The surface that the binder covered on ALG13, a UDP-N-acetylglucosamine transferase subunit, was a largely hydrophobic stretch of helices and loops with charged residues at its rim.

Target sequence: MSEKTVFVTVGTTSFDNLIKTVTSDSVIKELRSRNYTKILLQIGSGETEPRANSMIAIDYFRYKSSLTDAINRSHLIISHAGAGTILECLEASKPLIVVVNEQLMNNHQTELARQFHVDGYLVYCNPETLASSIRTFDPSERKSYTRGDPAKFINFVNTIMNYEF

Starting sequence of the 91-residue helical minibinder: NLLAVLARAFERGIRELGVGPRVERIVRRIFDEVAREAGDDLLRQAALLFRGFLEAFRSFSRRERREFRALLRETKKDPDLQRDMEEAARQ

This is the structural model for those sequences.
């Protein structure tokens, strides 16, 4: 049986509600129904340390010099709305669910994630809808990230020019 | 390159409108930082540019926000921008 890992990251910030939600029974049951066998969590500066669970292997860390290994080994990424993390996940062609922290949102980071969602690159949700998003998520419907595609650049430039600042 | 084409269109808009020195300086800095951070990754360039503009807009005064909005409108209607983008994309 192959390991199938979900990497959950809050970067170097704190997002205790995400950590609590992703390790809740309801979310873990959705992950198990999709055959995920392990949750790896980056909990950053948060206070919630995840507890062991009998349904799924859970491991965590706070900080690493690079997330590249965690991202490349994972089959799904669940991330806070950090632009650097989002871009790294898309560059690695990983399925990505972004969970917004509505209590501590930075408007510019949320807007970037929303635009990527509208363009079809990732799923955008909040902690209350995470279980539903996992249940309905279809990685095959995600647009491929194409590093050198001029059409994607031009389309995004048009988005910028039409954005209501 | 596509990023450079866009940067030149913004420079034309800056000169056409005569935006204030802070808006001019920050817009130029954003393009320079995007070029350094994203290299030749086109989607990353566009995403970081959008992030940079969002962050800059938040920091702008009411007058600077009006100048920035005008700059976007002027750049958007620049007849050379669309042509130059299409030409650069073919290369």
């Amino acid at each position: 049986m192959s390991e199938k890992t979900v990497f959950v990251t809050v970067g170097t910030t704190s997002f205790d509600n995400l950590i609590k939600t992703v390790t809740s029974d309801s979310v873990i049951k959705e992950l198990r129904s999709r055959n995920y066998t392990k949750i790896l969590l980056q909990i950053g500066s948060g206070e919630t340390e995840p507890r062991a669970n009998s349904m799924i292997a859970i491991d965590y860390f706070r900080y690493k010099s690079s997330l590249t290994d965690a991202i490349n080994r994972s089959h799904l990424i669940i991330s806070h709305a950090g632009a650097g993390t989002i871009l790294e996940c898309l560059e690695a062609s990983k399925p990505l669910i972004v969970v917004v922290n509505e209590q501590l949102m930075n408007n510019h980071q949320t807007e970037l994630a929303r635009q990527f969602h509208v363009d079809g690159y990732l799923v955008y949700c909040n902690p209350e809808t995470l279980a539903s998003s996992i249940r309905t998520f279809d990685p095959s419907e995600r647009k491929s990230y194409t590093r050198g595609d001029p059409a994607k650049f031009i389309n995004f430039v048009n988005t910028i020019m039409n954005y209501e600042f | 390159n596509l990023l450079a084409v866009l940067a030149r269109a913004f420079e034309r808009g800056i000169r056409e409108l005569g935006v204030g020195p802070r808006v001019e300086r920050i817009v130029r800095r954003i393009f320079d930082e995007v070029a350094r951070e994203a290299g030749d990754d086109l989607l990353r360039q566009a995403a970081l540019l959008f992030r940079g503009f969002l962050e800059a807009f938040r920091s702008f005064s009411r007058r600077e926000r009006r100048e920035f909005r005008a700059l976007l409108r002027e750049t958007k209607k620049d007849p050379d921008l669309q042509r130059d983008m299409e030409e650069a994309a073919r290369q």

All structures, and every verdict on whether a substitution helped, harmed or preserved binding, were computed rather than measured. Each mutant was made from, and compared with, the best design so far, called the working design. Substituted residues always belonged to the binder, and the residues they contacted to the target.

The first substitution, Arg51Leu, replaced a helix 3 arginine that rested against target Ala83. Carrying it, the binder was predicted to bind far more strongly, and the mutant became the working design. Leu51 met target His108, Gln109 and Leu112, and binder Ala47 also reached Leu112. This partly apolar patch probably suited leucine better than a long, charged side chain.

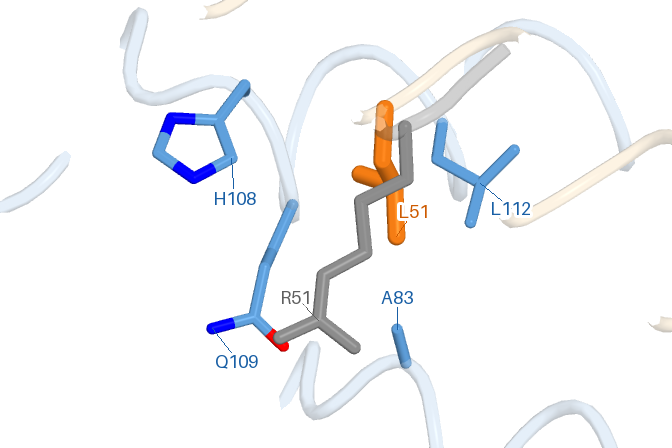
Arg51Leu, with the old side chain gray, the new one orange, and target Ala83, His108, Gln109 and Leu112 blue. Only one of the repeated predictions is pictured each time, with dashes for its possible hydrogen bonds; the text goes by what most predictions agree on, which may be fewer bonds.

Ala46Gly+Glu74His+Lys77Arg altered a helix 3 alanine lying against target Phe153 and Phe156, and two helix 4 residues without steady contacts. Relative to the working design, predicted binding improved, and all three were kept. Gly46 only grazed the phenylalanines, while binder Leu6 gained Phe153 and binder Leu43 gained Lys152 and Phe156. Losing the methyl group may have let the helix settle differently, although no substitution was tested alone.

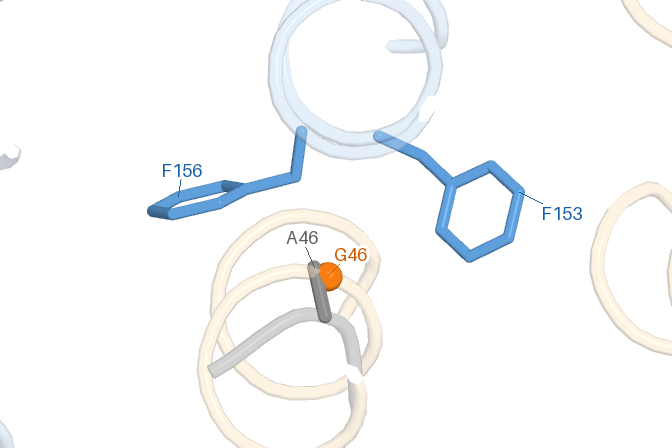
Ala46Gly beside target Phe153 and Phe156.

Ala47Leu+Phe53Val+Leu54Gln changed helix 3 where it touched, respectively, target Phe116 and Phe156; Ile160 and Phe165; and His108, Glu111, Tyr163 and Phe165. Of the two designs, the better predicted binder was by far the working design. The mutant could not be placed reliably, perhaps owing to crowding at position 47 or lost hydrophobic surface further along.

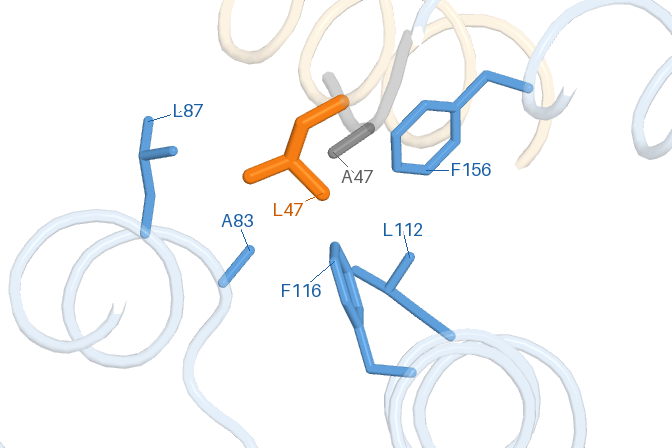
Ala47Leu among target Leu87, Leu112, Phe116 and Phe156.

Phe50Leu+Leu51Ala+Leu54Ile+Thr75Val revisited positions 51 and 54, removed a ring lodged among target Leu112, Gln115, Phe156, Thr159, Ile160 and Tyr163, and replaced a threonine touching Met161. With these introduced, computed affinity fell sharply. Leu50 missed Gln115 and Tyr163, and Ala51 scarcely reached the target, suggesting that the smaller side chains left the interface underfilled.

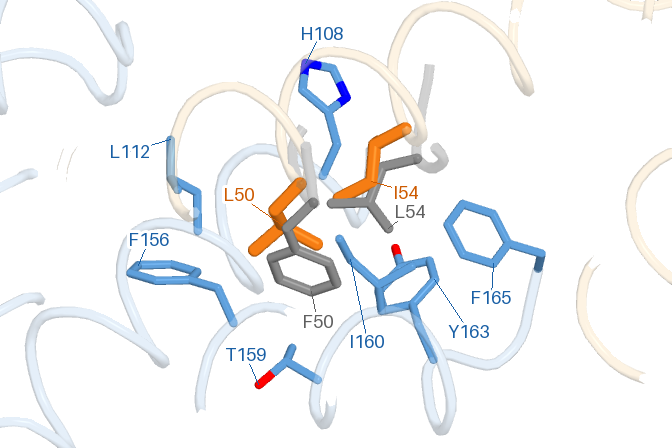
Phe50Leu and Leu54Ile with target His108, Leu112, Ile160 and Tyr163.

Asp40Glu+Asp41Glu+Arg44Val+Glu55Gln affected two loop aspartates paired with target Arg147, an arginine paired with Glu91, and a glutamate against His108. Carrying these, the binder was expected to be far weaker than the working design. No dependable pose emerged, but valine cannot form a salt bridge, and the longer acids may have fitted Arg147 poorly.

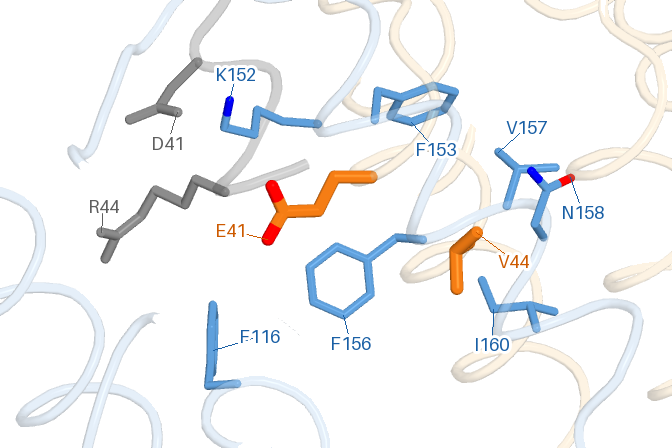
Asp41Glu and Arg44Val, laid onto the earlier design's pose, with target Lys152, Phe153 and Phe156.

Leu54Ile alone altered the residue facing target His108, Glu111, Tyr163 and Phe165. Relative to the working design, predicted binding persisted about unchanged, and leucine stayed. Isoleucine kept the same partners, so the site apparently accepted either branching pattern.

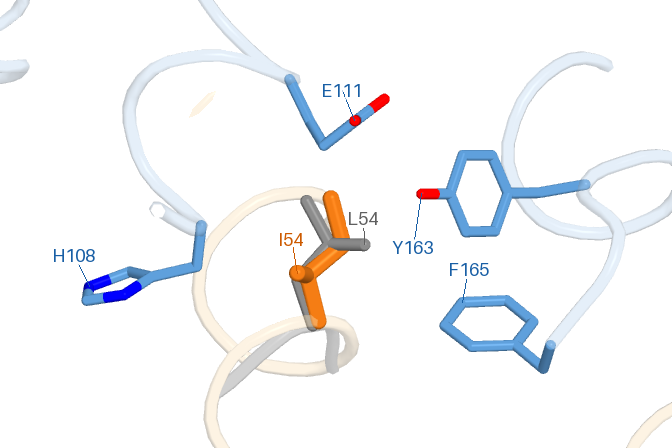
Leu54Ile against target His108, Glu111, Tyr163 and Phe165.

Thr75Val alone replaced the helix 4 threonine on target Met161. Neither the mutant nor the working design was clearly the better predicted binder, and threonine stayed. The similarly shaped valine still touched Met161, so the hydroxyl seemed dispensable. With Leu54Ile also neutral, the earlier fourfold mutant's loss probably arose from Phe50Leu, Leu51Ala or both.

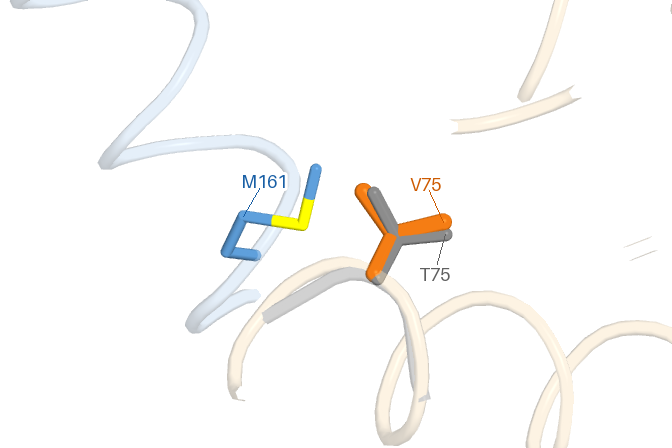
Thr75Val beside target Met161.

Leu2Tyr+Asp41Ile+Phe57Trp+Phe68Met replaced a leucine on target Pro150 and Phe153, the aspartate bonded to Tyr145 and Arg147, and two rings touching Phe165. With these introduced, modelled affinity dropped steeply. Tyr2 and Trp57 kept their partners, but Ile41 lost the hydrogen bond and salt bridge, Met68 had no steady contact, and binder Leu42 lost its backbone hydrogen bond to Arg147. A loosened loop was one plausible cause.

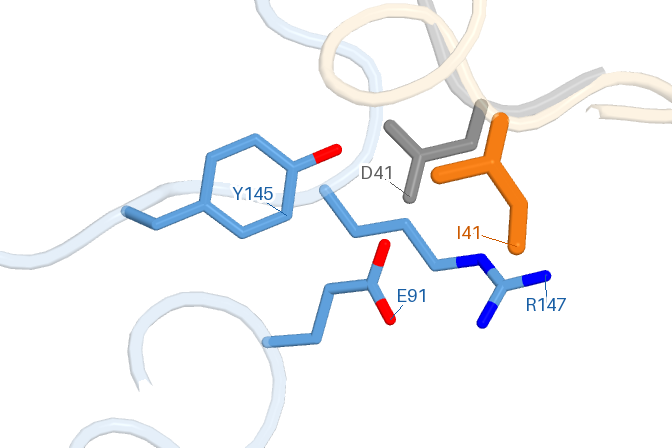
Asp41Ile near target Glu91, Tyr145 and Arg147.

Asp41Gly+Leu42Ala+Arg44Asp+Ala47Arg changed two residues holding target Arg147, the partner of Glu91, and the alanine against Phe116 and Phe156. Carrying them, the binder was predicted to be much weaker than the working design. Its placement was uncertain; Asp44 may have repelled Glu91, and Arg47 may have forced charge and bulk against the aromatic rings.

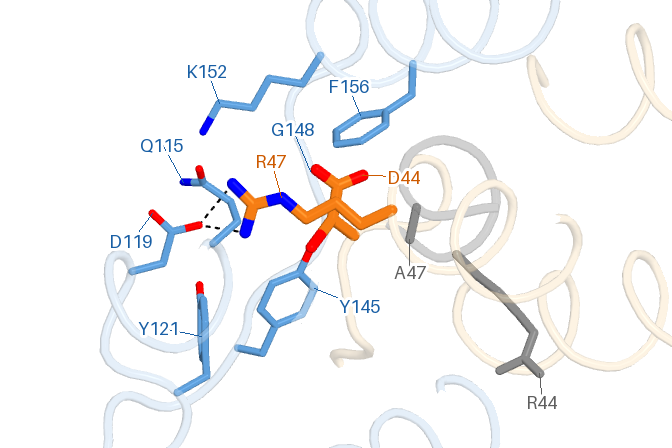
Ala47Arg and Arg44Asp with target Gln115, Asp119, Tyr145 and Phe156.

Gln82Ala shortened a helix 5 residue with no lasting target contact. Predicted binding remained essentially that of the working design, which was retained. Alanine made no steady contact either, as befitted a position outside the interface.

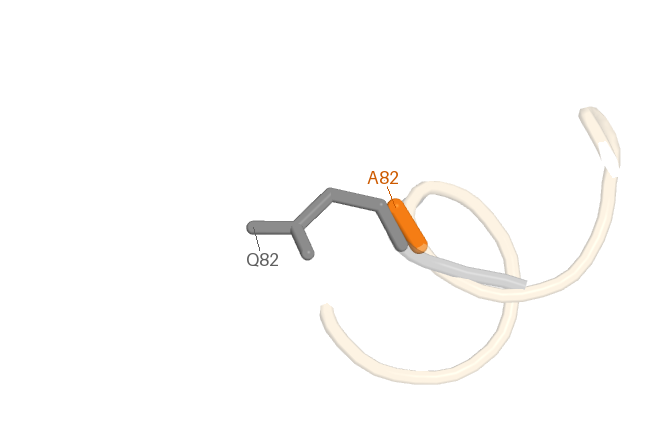
Gln82Ala, with no target residue close enough to draw.

Leu42Pro+Ala47Arg+Leu54Arg altered the leucine whose backbone bonded to target Arg147, the alanine against Phe116 and Phe156, and the leucine near His108 and Tyr163. Of the two designs, the working design was much the better modelled binder. No trustworthy pose was found. Proline lacks an amide hydrogen and could have disrupted the backbone bond, while both arginines brought charge to packing positions.

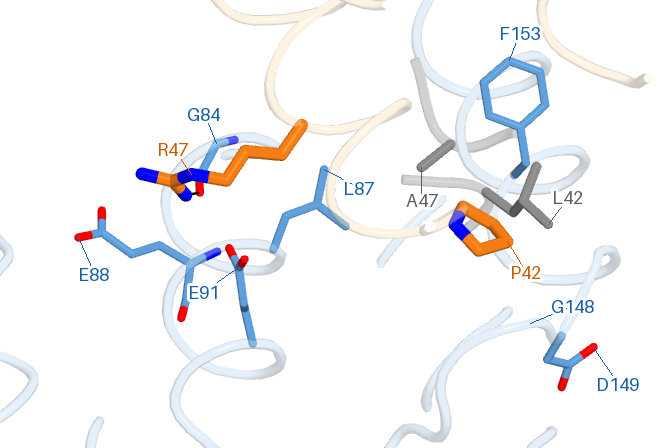
Leu42Pro and Ala47Arg with target Leu87, Glu91, Gly148 and Phe153.

Arg28Asp+Leu43Phe+Leu54Ile+Arg58Ala combined the position 54 exchange with changes to a helix 2 arginine without steady contacts, a leucine among target Phe116, Tyr121, Tyr145, Lys152 and Phe156, and an arginine hydrogen-bonded to His108. With these introduced, predicted affinity rose, and the mutant became the working design. Phe43 kept the leucine's partners and added Leu87, Ile54 touched just His108 and Glu111, and Ala58 rested on His108. A ring may have filled the aromatic pocket better, but its contribution was not isolated.

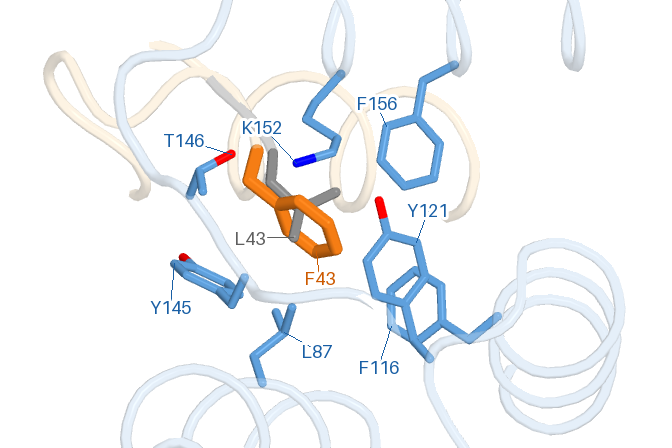
Leu43Phe among target Leu87, Phe116, Tyr121, Tyr145 and Phe156.

Leu2Asn+Gly46Tyr+Phe50Asn+Arg69Leu replaced the leucine on target Pro150, the glycine skimming Phe153 and Phe156, the ring between Leu112 and Ile160, and an arginine bonded to the Phe165 backbone. Carrying these, the binder was computed to be far weaker than the working design. The pose was unresolved. Tyrosine may have lacked room, and the asparagines probably suited their hydrophobic sites poorly.

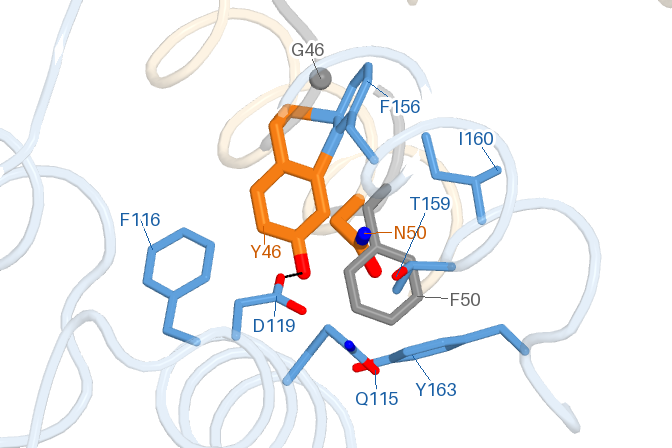
Phe50Asn and Gly46Tyr with target Phe116, Phe156, Ile160 and Tyr163.

Arg44Pro+Arg69Pro+Leu81Arg removed the arginines bonded to target Glu91 and Phe165, and a leucine that brushed Met161. Relative to the working design, predicted binding deteriorated greatly. The complex could not be modelled with confidence; besides removing polar bonds, the prolines may have distorted helices 3 and 4.

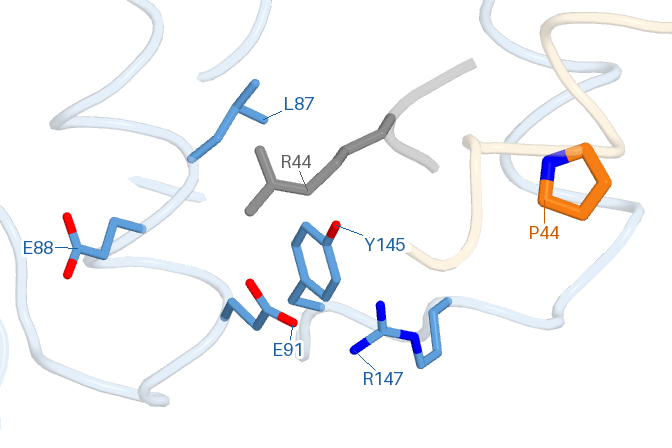
Arg44Pro, laid onto the earlier design's pose, with target Leu87, Glu88 and Glu91.

Leu42Lys changed a residue that lay on target Gly148 and Pro150 and bonded through its backbone to Arg147. Of the pair, the working design was predicted to bind far better. Lys42 touched Gly148, Asp149, Pro150 and Phe153 but lacked the backbone bond, and binder Phe10, Asp41 and Arg44 each lost packing. Lysine probably unseated this end of helix 3.

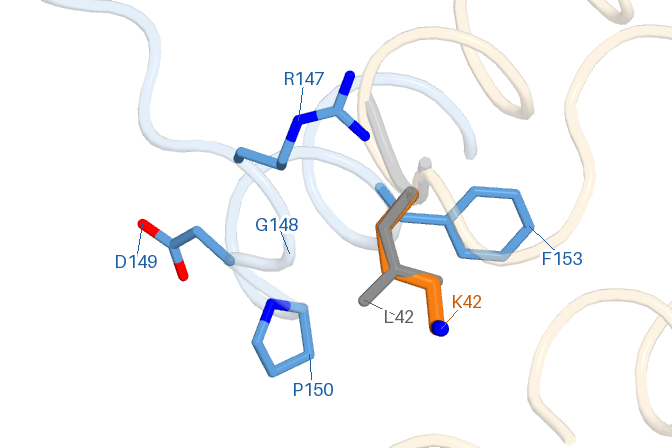
Leu42Lys beside target Arg147, Gly148, Asp149, Pro150 and Phe153.

Asp41Phe+Phe43Trp+Phe53Val replaced the aspartate holding target Tyr145 and Arg147, the ring in the aromatic pocket, and another on Ile160 and Phe165. With these introduced, expected affinity fell heavily. Val53 kept its partners, but Phe41 packed without polar bonds, and Trp43 gained Leu90 while losing Leu87, Tyr121 and Phe156. Either the missing bonds or an oversized ring could have contributed.

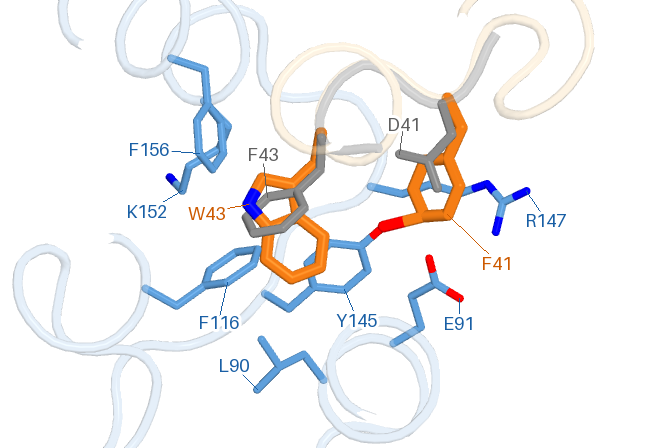
Phe43Trp and Asp41Phe with target Leu90, Phe116, Tyr145 and Arg147.

Ala47Glu altered only the alanine against target Phe116 and Phe156. Carrying it, the binder was predicted to be far weaker than the working design. It had no reliable pose, presumably because this close, apolar site could not house a larger, charged side chain.

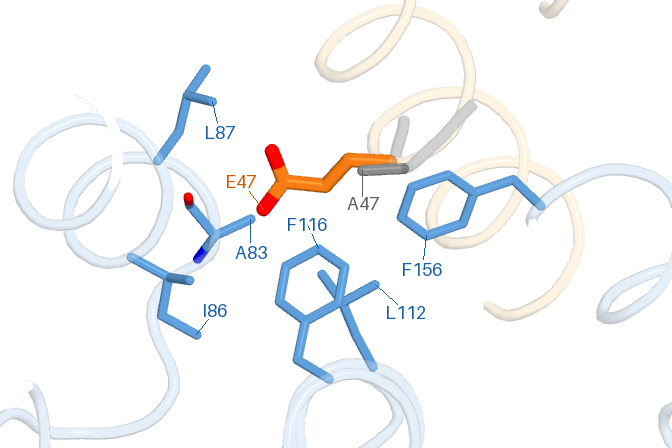
Ala47Glu among target Leu87, Leu112, Phe116 and Phe156.

Phe10Val+Ala47Met+Arg69Leu+Leu72Trp changed the same alanine, a helix 1 ring on target Met161, and two helix 4 residues contacting Phe165. Relative to the working design, modelled binding deteriorated severely. Val10 lost Met161, Leu69 lost the hydrogen bond, and Trp72 shifted to Ile160 and Met161. Met47 added Leu87 and Leu112, but binder Phe43 lost Leu87 and binder Leu51 lost Gln109. Methionine may have displaced its neighbours, though the cause could not be singled out.

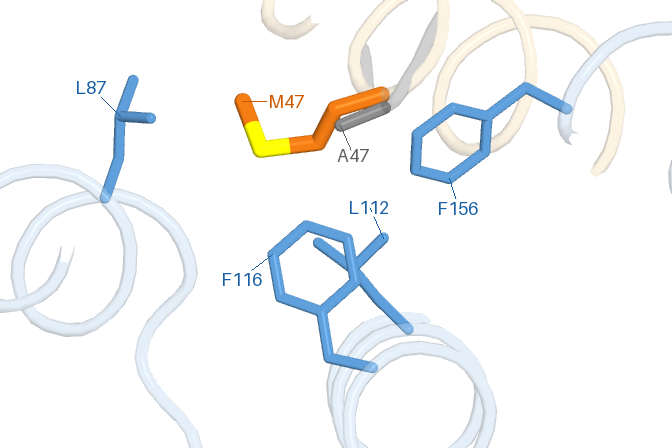
Ala47Met against target Leu87, Leu112, Phe116 and Phe156.

The best design overall carried Arg28Asp+Leu43Phe+Ala46Gly+Arg51Leu+Leu54Ile+Arg58Ala+Glu74His+Lys77Arg. Its interface was modelled confidently, and it was predicted to bind far better than the starting design.

Final sequence: NLLAVLARAFERGIRELGVGPRVERIVDRIFDEVAREAGDDLFRQGALLFLGFIEAFASFSRRERREFRALLRHTKRDPDLQRDMEEAARQ

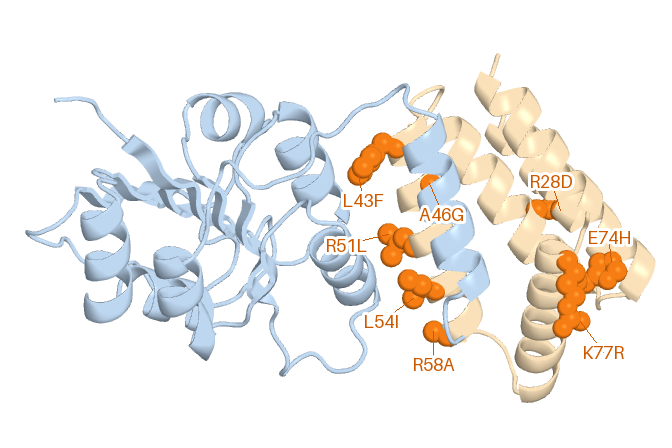
The final complex, with the target pale blue, the binder pale orange, and side chains that differ from the start as orange spheres.

Taken together, the predictions favored a hydrophobic face on binder helix 3 with closely matched side-chain sizes: phenylalanine at 43 and 50, small residues at 46 and 47, leucine at 51, and leucine or isoleucine at 54. Only Leu51 was isolated as a gain. Binder Phe53, Phe57 and helix 4 covered the target's C-terminal region, where position 75 accepted threonine or valine. At the rim, the favored designs kept binder Asp41 and the Leu42 backbone bonded to target Arg147, binder Arg44 paired with target Glu91, and binder Arg69 bonded to the target's Phe165 backbone. The predictions most directly disfavored lysine at 42 and glutamate at 47. Less certainly, because the substitutions came in groups, they argued against bulk at 46 or 47, smaller residues at 50 or 51, prolines in the contacting helices, and loss of the polar bonds at the rim.